# A helical minibinder against a bacterial XRE family regulator

The target is a bacterial XRE family transcriptional regulator, or possibly one domain of it: MSRPRIPVDTAKARALGETLREFRKELGLSQEEYAFRCGLDRTYVSGVERGVRNPTFQVICRFAATLDVNLESFFRQVDSRLDS

The starting design is a minibinder of 81 residues: MSEERLERLARRADRASEQDPDNPREWIRLMLALARLEEIARREGPARARESFEGMEQDLGPLSPVMEAFLRELREIVEEE

Structure prediction before any mutation:
């Protein structure tokens, strides 16, 4: 395959963002409500969910804690999406 | 555990993952290890996290040299507590 512009995201960033979005939606939270609870901008949360921002580990911990999801469970869901 | 050192270590794992973007398996294995240690340290304290890390090291199996260096740094962080 020829080598076009490298995509902004890795499979990692996509899987992380999809995982975050699905957990947030299960709780019925808008991006704005969720960002408020995390102490972050809605635009930042949107960027993470779309896979265009790479959050730090500390921010990921905050994401999971705000969702009341165990970090291990969160990363296992990320892992399942890496296999897709 | 030291928040600054954990963050540096996580960024290092991210960089290693970027050098091999088609194989995120080592990254996720390391993130799972960090997640377990962070949870144990938060709920039970750093001494318990230290004990748990020794068991995790045995369970991880062979890793690339990059990821072995990562585990060495993580061990230092855990033992500092």
């Amino acid at each position: 395959m020829s080598r076009p512009r490298i995509p902004v995201d890795t499979a990692k960033a996509r899987a992380l963002g999809e995982t975050l979005r699905e957990f947030r939606k299960e709780l019925g939270l808008s991006q704005e409500e969720y960002a408020f609870r995390c102490g972050l901008d809605r635009t930042y949360v949107s960027g993470v969910e779309r896979g265009v921002r790479n959050p730090t580990f500390q921010v990921i911990c905050r994401f999971a804690a705000t969702l009341d999801v165990n970090l291990e469970s969160f990363f296992r869901q990320v892992d399942s999406r890496l296999d897709s | 555990m030291s928040e600054e050192r954990l963050e540096r270590l996580a960024r290092r794992a991210d960089r290693a993952s970027e050098q091999d973007p088609d194989n995120p398996r080592e990254w996720i294995r390391l993130m799972l290890a960090l997640a377990r240690l962070e949870e144990i340290a938060r709920r039970e304290g750093p001494a318990r996290a230290r004990e748990s890390f020794e068991g995790m090291e045995q369970d991880l199996g062979p890793l690339s040299p990059v990821m072995e260096a990562f585990l060495r740094e993580l061990r230092e962080i855990v033992e500092e507590e």

The site on the target is largely helical, with a hydrophobic patch formed by Leu16, Phe57, Leu71, Phe75, Val78 and Leu82. Around it lie the charged Lys12, Glu72, Arg76 and Asp79, and loops carrying Asn54, Thr56 and Asn70. The binder lays its second helix across the patch, while its first helix runs past the target's Lys12, Phe57 and Gln58.

All structures here are models, so every effect on binding is a prediction rather than a measurement. Each candidate makes one or more substitutions in the best design so far and is compared with it.

## Helix 2 across the hydrophobic patch

Changing the binder's Met31 to Leu is predicted to be very harmful. Methionine lies against the target's Phe57 and Phe75, whereas the leucine candidate yields no reliable model of the complex. Both side chains are hydrophobic, so the difference may be one of shape: methionine is slender and flexible, while leucine is branched. The starting design stays.

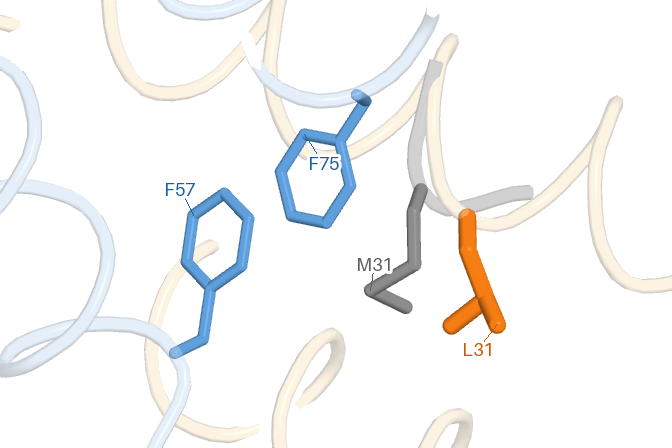
Met31 to Leu is overlaid on the earlier design's pose, with the old side chain in gray, the new one in orange and the target's Phe57 and Phe75 in blue. In every panel, a dashed line is a polar contact in that particular model; only those that persist from model to model count as bonds in the text.

With the binder's Glu39 changed to Asp, predicted binding is improved. Glutamate only grazes the target's Asn70, but aspartate nestles against Asn70 and Leu71 and forms hydrogen bonds to the backbone of Leu71 and Glu72. The shorter side chain seems to place its carboxylate where backbone NH groups can reach it, which apparently outweighs the nearby negative charge of Glu72. Asp39 is carried forward.

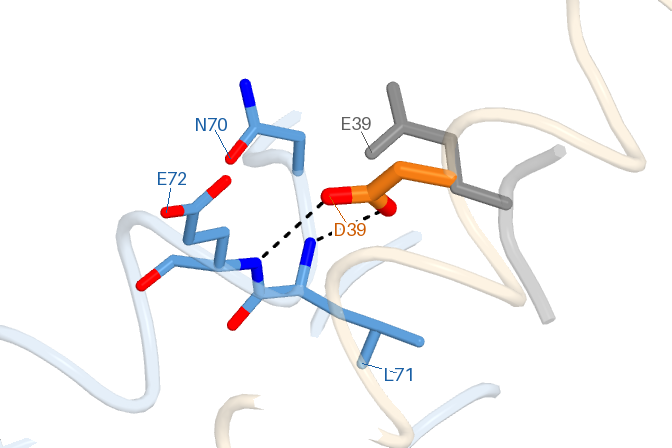
Glu39 to Asp is shown with the target's Asn70, Leu71 and Glu72.

## Around the target's Lys12 and Phe75

Two binder substitutions together, Ser17 to Ala and Arg43 to Ile, are expected to help. Position 17, in helix 1, trades a hydrogen bond to the target's Lys12 for a faint touch, and position 43 makes no lasting target contact with either residue. The binder's Glu3 gains packing against the target's Gln58. Alanine's preference for helices could contribute, but the contacts offer no clear explanation and neither substitution can be credited alone. Both enter the best design so far.

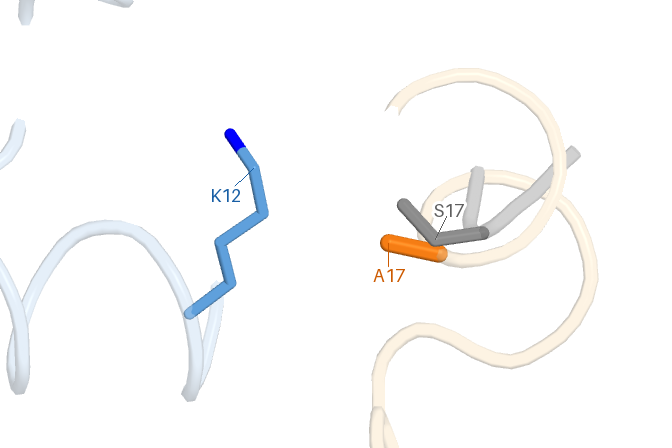
Ser17 to Ala is shown with the target's Lys12.

In this background, the binder's Met31 to Leu is strongly disfavored by the calculation. Methionine here rests on the target's Phe75, and leucine meets both Phe75 and Phe57, so lost contacts do not account for the result. Touching a further aromatic ring need not mean fitting well, and the branched shape may sit awkwardly. Methionine is retained.

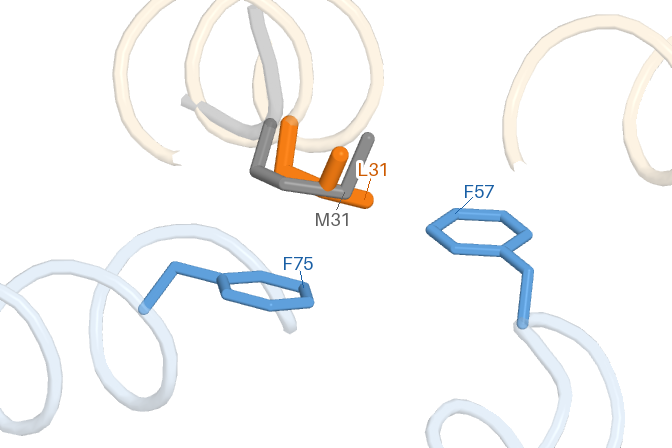
Met31 to Leu is shown with the target's Phe57 and Phe75.

Shortening the binder's Glu18 to Asp is predicted to be neutral. Glutamate has no persistent partner on the target, and aspartate merely brushes the target's Ile6 and Lys12. This position in helix 1 appears peripheral enough to accept either acid, and the best design so far keeps Glu18.

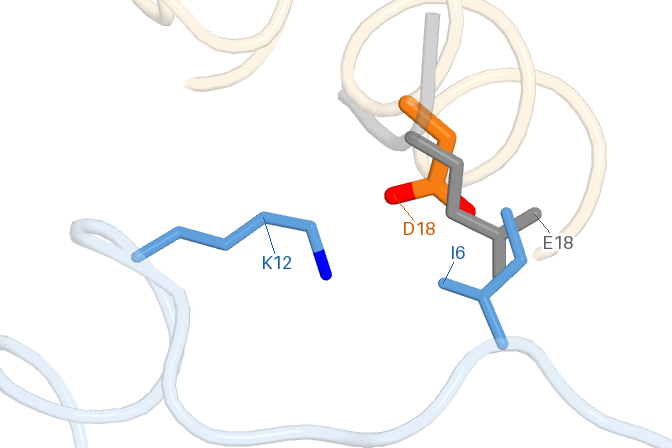
Glu18 to Asp is shown with the target's Ile6 and Lys12.

A candidate combining Pro24 to Gly, Met31 to Leu and Leu32 to Met in the binder has sharply reduced predicted binding. Beforehand, Pro24 lies against the target's Ala11 and Leu82, Met31 against Phe75, and Leu32 against Phe75 and Arg76. Afterward the binder cannot be placed with confidence. Leu31 could be enough to explain this, though glycine may also loosen the start of helix 2. None of the three is kept.

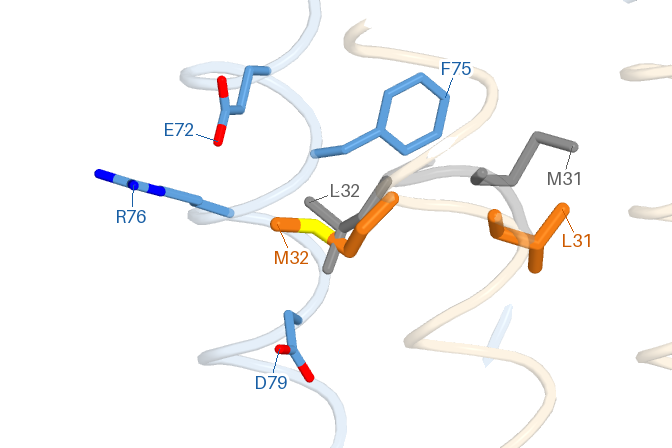
Leu32 to Met and Met31 to Leu are overlaid on the earlier design's pose, with the target's Glu72, Phe75, Arg76 and Asp79.

## The flanks of Phe57 and Phe75

The binder's Glu7 to Asp, paired with Leu34 to Ile, is expected to hurt. Glu7 reaches from helix 1 to the target's Thr56 and Phe57 and forms hydrogen bonds with the backbone of Phe57 and Gln58. Aspartate only rests against Gln58. Position 34 keeps its contact with Phe57, while the binder's Asp39 loses its packing on the target's Leu71. Insufficient reach at position 7 is a plausible cause, although isoleucine may share the blame. The pair is discarded.

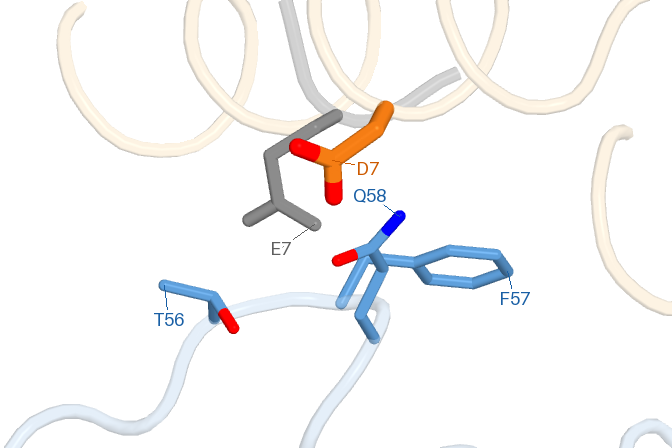
Glu7 to Asp is shown with the target's Thr56, Phe57 and Gln58.

On its own, the binder's Leu32 to Met is predicted to be deleterious. Leucine sits against the target's Phe75 and Arg76, whereas methionine only skims these residues and Asp79. The binder's Trp27 also loses contact with the target's Leu82. Compact leucine seems to fill this spot better than a flexible chain, the reverse of the preference at position 31. Leu32 stays.

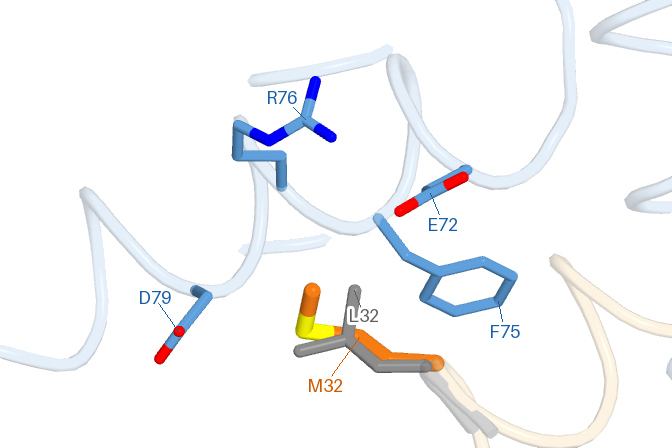
Leu32 to Met is shown with the target's Glu72, Phe75, Arg76 and Asp79.

Combining the binder's Glu18 to Asp with Leu32 to Met is disfavored by the calculation. Asp18 adds only a glancing contact with the target's Lys12. Met32 holds on to Phe75 but not Arg76, and the binder's Trp27 no longer packs against Phe75. Given how each substitution fares alone, methionine is the likelier cause. Neither is adopted.

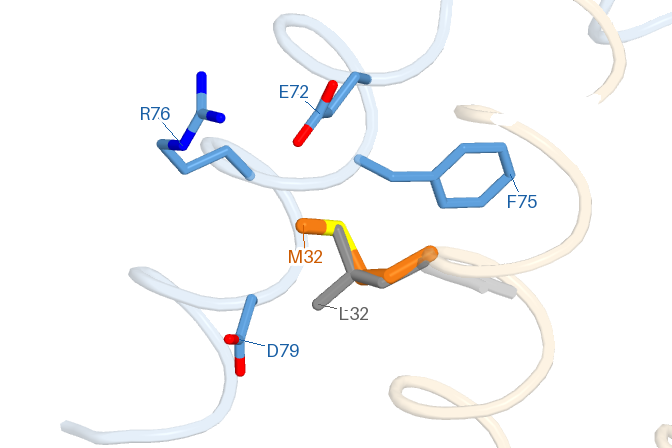
Leu32 to Met, from the paired candidate, is shown with the target's Glu72, Phe75, Arg76 and Asp79.

Replacing the binder's Leu32 with Arg and Leu34 with Lys is predicted to be very harmful. The leucines cover the target's Phe75 and Phe57 respectively, and without them no dependable complex emerges. Burying charged groups costs them their surrounding water, and Arg32 could also be repelled by the target's Arg76. The two effects cannot be separated, and both leucines remain.

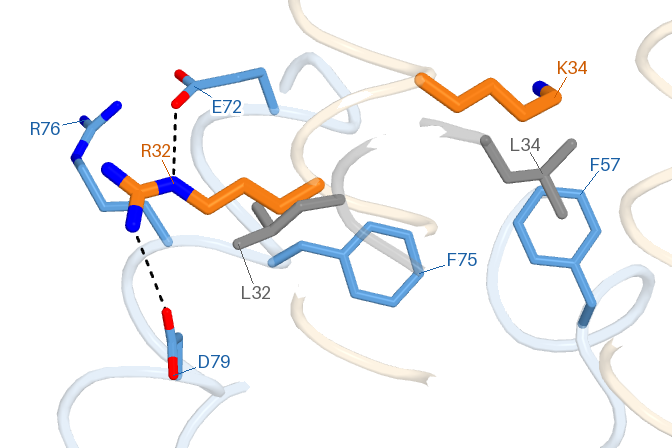
Leu32 to Arg and Leu34 to Lys are shown with the target's Phe57, Glu72, Phe75, Arg76 and Asp79.

## The aromatic center and its rim

Predicted binding is greatly reduced when the binder takes Glu3 to Arg, Trp27 to Asn and Arg42 to Lys. Trp27 spans the target's Lys12, Leu16, Phe75, Val78 and Leu82, while Glu3 rests on Gln58 and Arg42 hardly reaches Asn70. The candidate has no trustworthy bound arrangement. Small, polar asparagine cannot cover the surface that an indole ring does, making it the leading suspect, though it is not tested alone. All three are dropped.

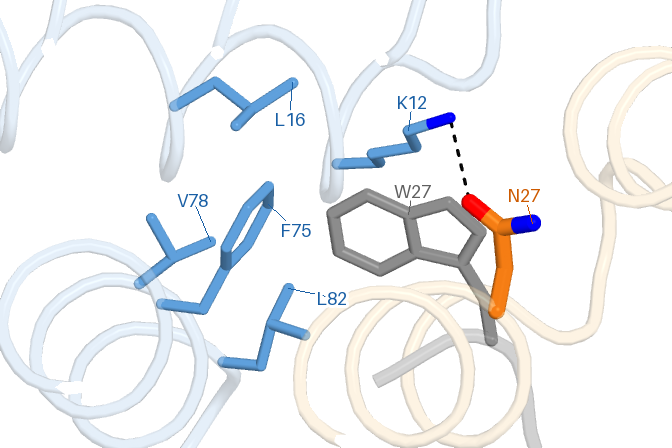
Trp27 to Asn is shown with the target's Lys12, Leu16, Phe75, Val78 and Leu82.

Changing the binder's Leu6 to Asn leaves predicted binding essentially unchanged. Leucine in this helix 1 position scarcely meets the target's Phe57, and asparagine packs against it. Elsewhere, the binder's Arg36 loses its salt bridge to the target's Glu72. The changes may offset each other, or both may matter little. The best design so far keeps Leu6.

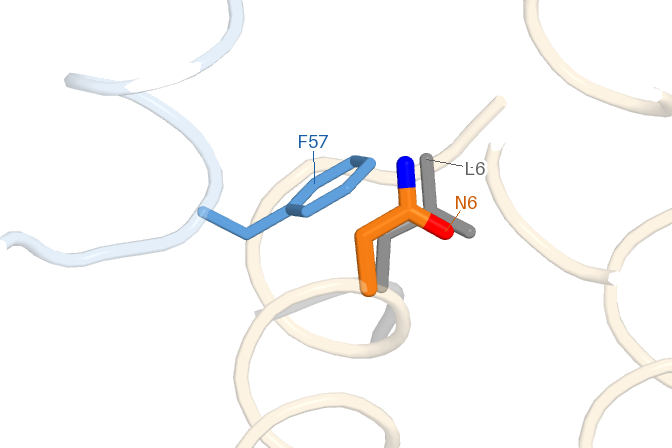
Leu6 to Asn is shown with the target's Phe57.

Together, the binder's Glu18 to Asp, Met31 to Leu and Leu60 to Arg are expected to hurt considerably. Asp18 gains a hydrogen bond to the target's Asn54, and position 60, in helix 3, has no sustained target contact before or after. Leu31 meets Phe57 as well as Phe75, but the binder's Trp27 loses its packing on the target's Phe75 and Leu82. Leucine may be disturbing its neighbor, though an effect of Arg60 on the fold cannot be excluded. The candidate is set aside.

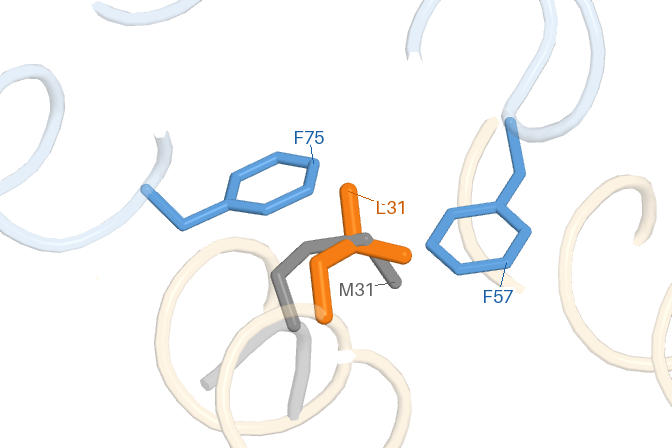
Met31 to Leu, from the three-substitution candidate, is shown with the target's Phe57 and Phe75.

The calculation strongly disfavors the binder's Pro24 to Ile combined with Met31 to Phe. Pro24 ordinarily touches the target's Ala11 and Leu82, and Met31 its Phe75, but this candidate's placement is uncertain. A rigid ring may fit position 31 poorly, as branched leucine seems to, or isoleucine may unsettle the start of helix 2. Neither is carried forward.

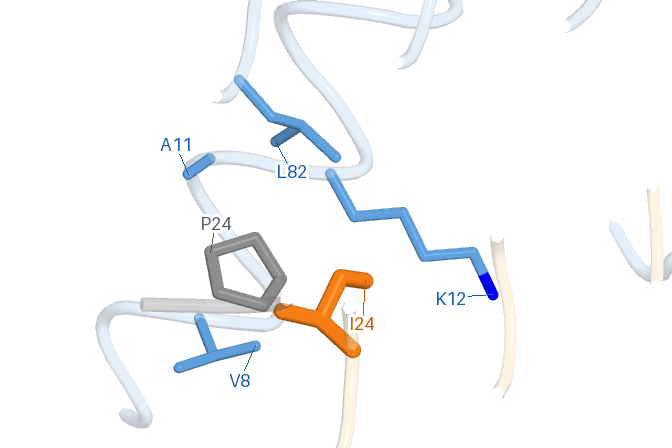
Pro24 to Ile is shown with the target's Val8, Ala11, Lys12 and Leu82.

A candidate with Asp14 to His, Pro21 to Gln and Met31 to Leu in the binder is predicted to be highly deleterious. It gives no credible complex to inspect. Histidine removes the negative charge with which Asp14 forms a salt bridge to the target's Lys12, while Pro21, in a loop, only grazes the target's Ala11. Because Leu31 alone is predicted to be so harmful, little can be learned about the other two. The best design so far stands.

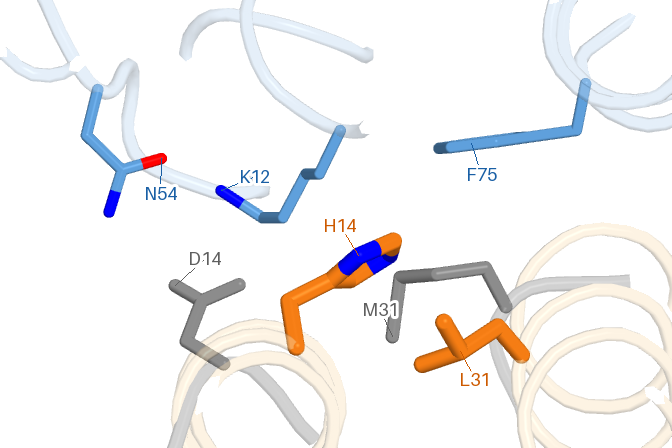
Asp14 to His and Met31 to Leu are overlaid on the earlier design's pose, with the target's Lys12, Asn54 and Phe75.

## The edges at Leu71 and Lys12

With the binder's Arg11 changed to Glu and Asp39 to Glu, predicted binding is markedly reduced. Position 11 has no stable target contact in either form. Glu39 gives up aspartate's hydrogen bonds to the backbone of the target's Leu71 and Glu72 and just brushes Asn70. This agrees with the earlier comparison of the two acids, although Glu11 may add to the loss. Neither substitution is kept.

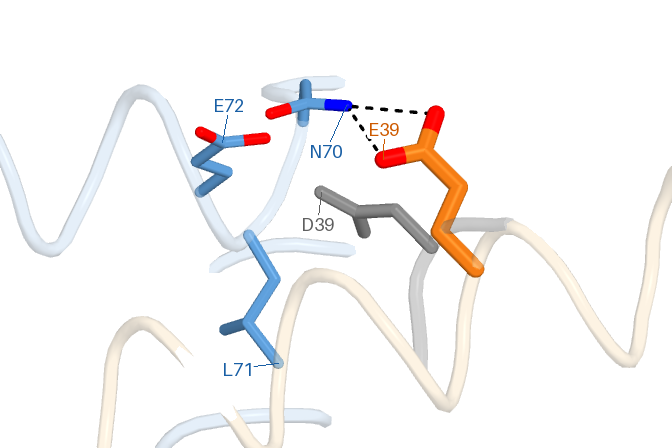
Asp39 to Glu is shown with the target's Asn70, Leu71 and Glu72.

Three binder substitutions, Arg11 to Ser, Glu38 to Met and Met56 to Ile, are jointly predicted to be beneficial. Positions 11 and 56 make no regular target contact before or after. Glu38 lies against the target's Leu71, and methionine reaches Phe57 as well, plausibly extending the hydrophobic interface while removing a charge from it. The binder's Glu18 and Arg42 also gain hydrogen bonds to the target's Asn54 and Asn70 respectively. Met38 is the most direct explanation, but it is not isolated. All three join the best design so far.

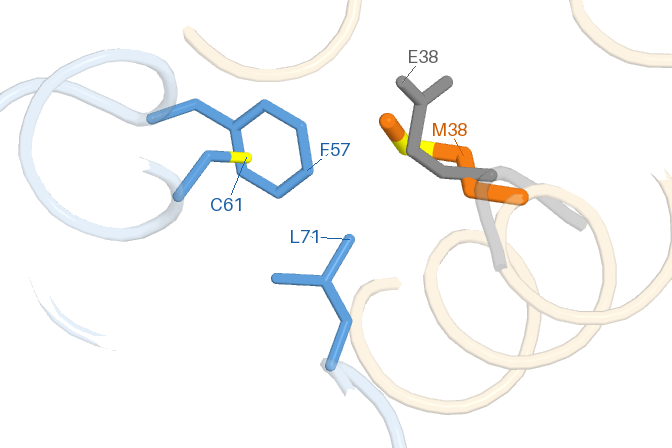
Glu38 to Met is shown with the target's Phe57, Cys61 and Leu71.

Changing the binder's Asp14 to Ala is expected to hurt greatly. Aspartate forms a salt bridge with the target's Lys12 and a hydrogen bond with Asn54, whereas alanine can make neither and only just reaches Lys12. The binder's Glu7, Trp27 and Met38 also lose some packing, and new contacts elsewhere do not compensate. This suggests that the carboxylate helps to position the whole binder. Asp14 is retained.

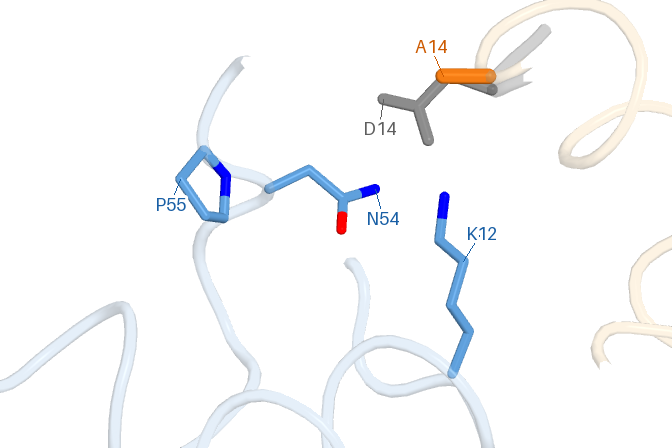
Asp14 to Ala is shown with the target's Lys12, Asn54 and Pro55.

## What this target wants from a binder

The best design overall carries Arg11 to Ser, Ser17 to Ala, Glu38 to Met, Glu39 to Asp, Arg43 to Ile and Met56 to Ile. Its interface is modeled with confidence, and its predicted binding is much improved over the start.

Its sequence is: MSEERLERLASRADRAAEQDPDNPREWIRLMLALARLMDIARIEGPARARESFEGIEQDLGPLSPVMEAFLRELREIVEEE

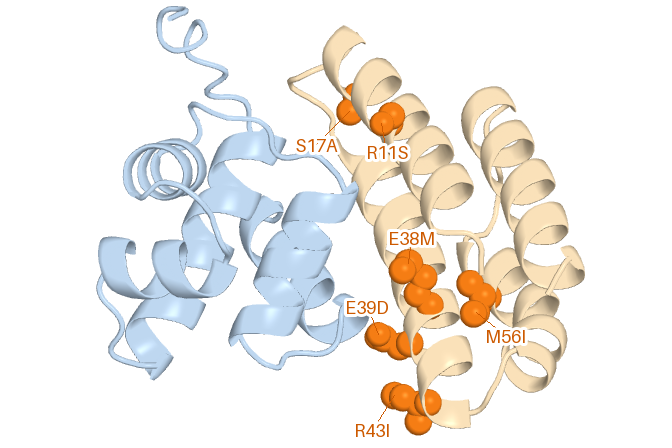
The whole final complex is shown with the target in pale blue, the binder in pale orange and the side chains that differ from the start as orange spheres.

The predictions favor a hydrophobic face on helix 2 that matches the shape of the surface around the target's Phe57, Leu71 and Phe75. Single substitutions support flexible methionine at binder position 31 and compact leucine at 32. Combined substitutions suggest, less firmly, a large aromatic at 27, proline at 24, leucine at 34 and methionine at 38. The binder's Ile28 and Ala35 complete this face but are untested.

At the edges, the calculations favor acids of the right length. The binder's Asp14 pairs with the target's Lys12 and Asn54, and its Asp39 meets the backbone of Leu71 and Glu72. Its Glu7 appears to need the longer side chain to reach the backbone of Phe57 and Gln58. Binder positions 6 and 18 tolerate the changes tried.

The predictions argue against removing the carboxylate at 14, lengthening the acid at 39 and, more tentatively, placing polar or charged residues at 27, 32 and 34. They also disfavor treating leucine and methionine as interchangeable, since positions 31 and 32 each prefer a different one.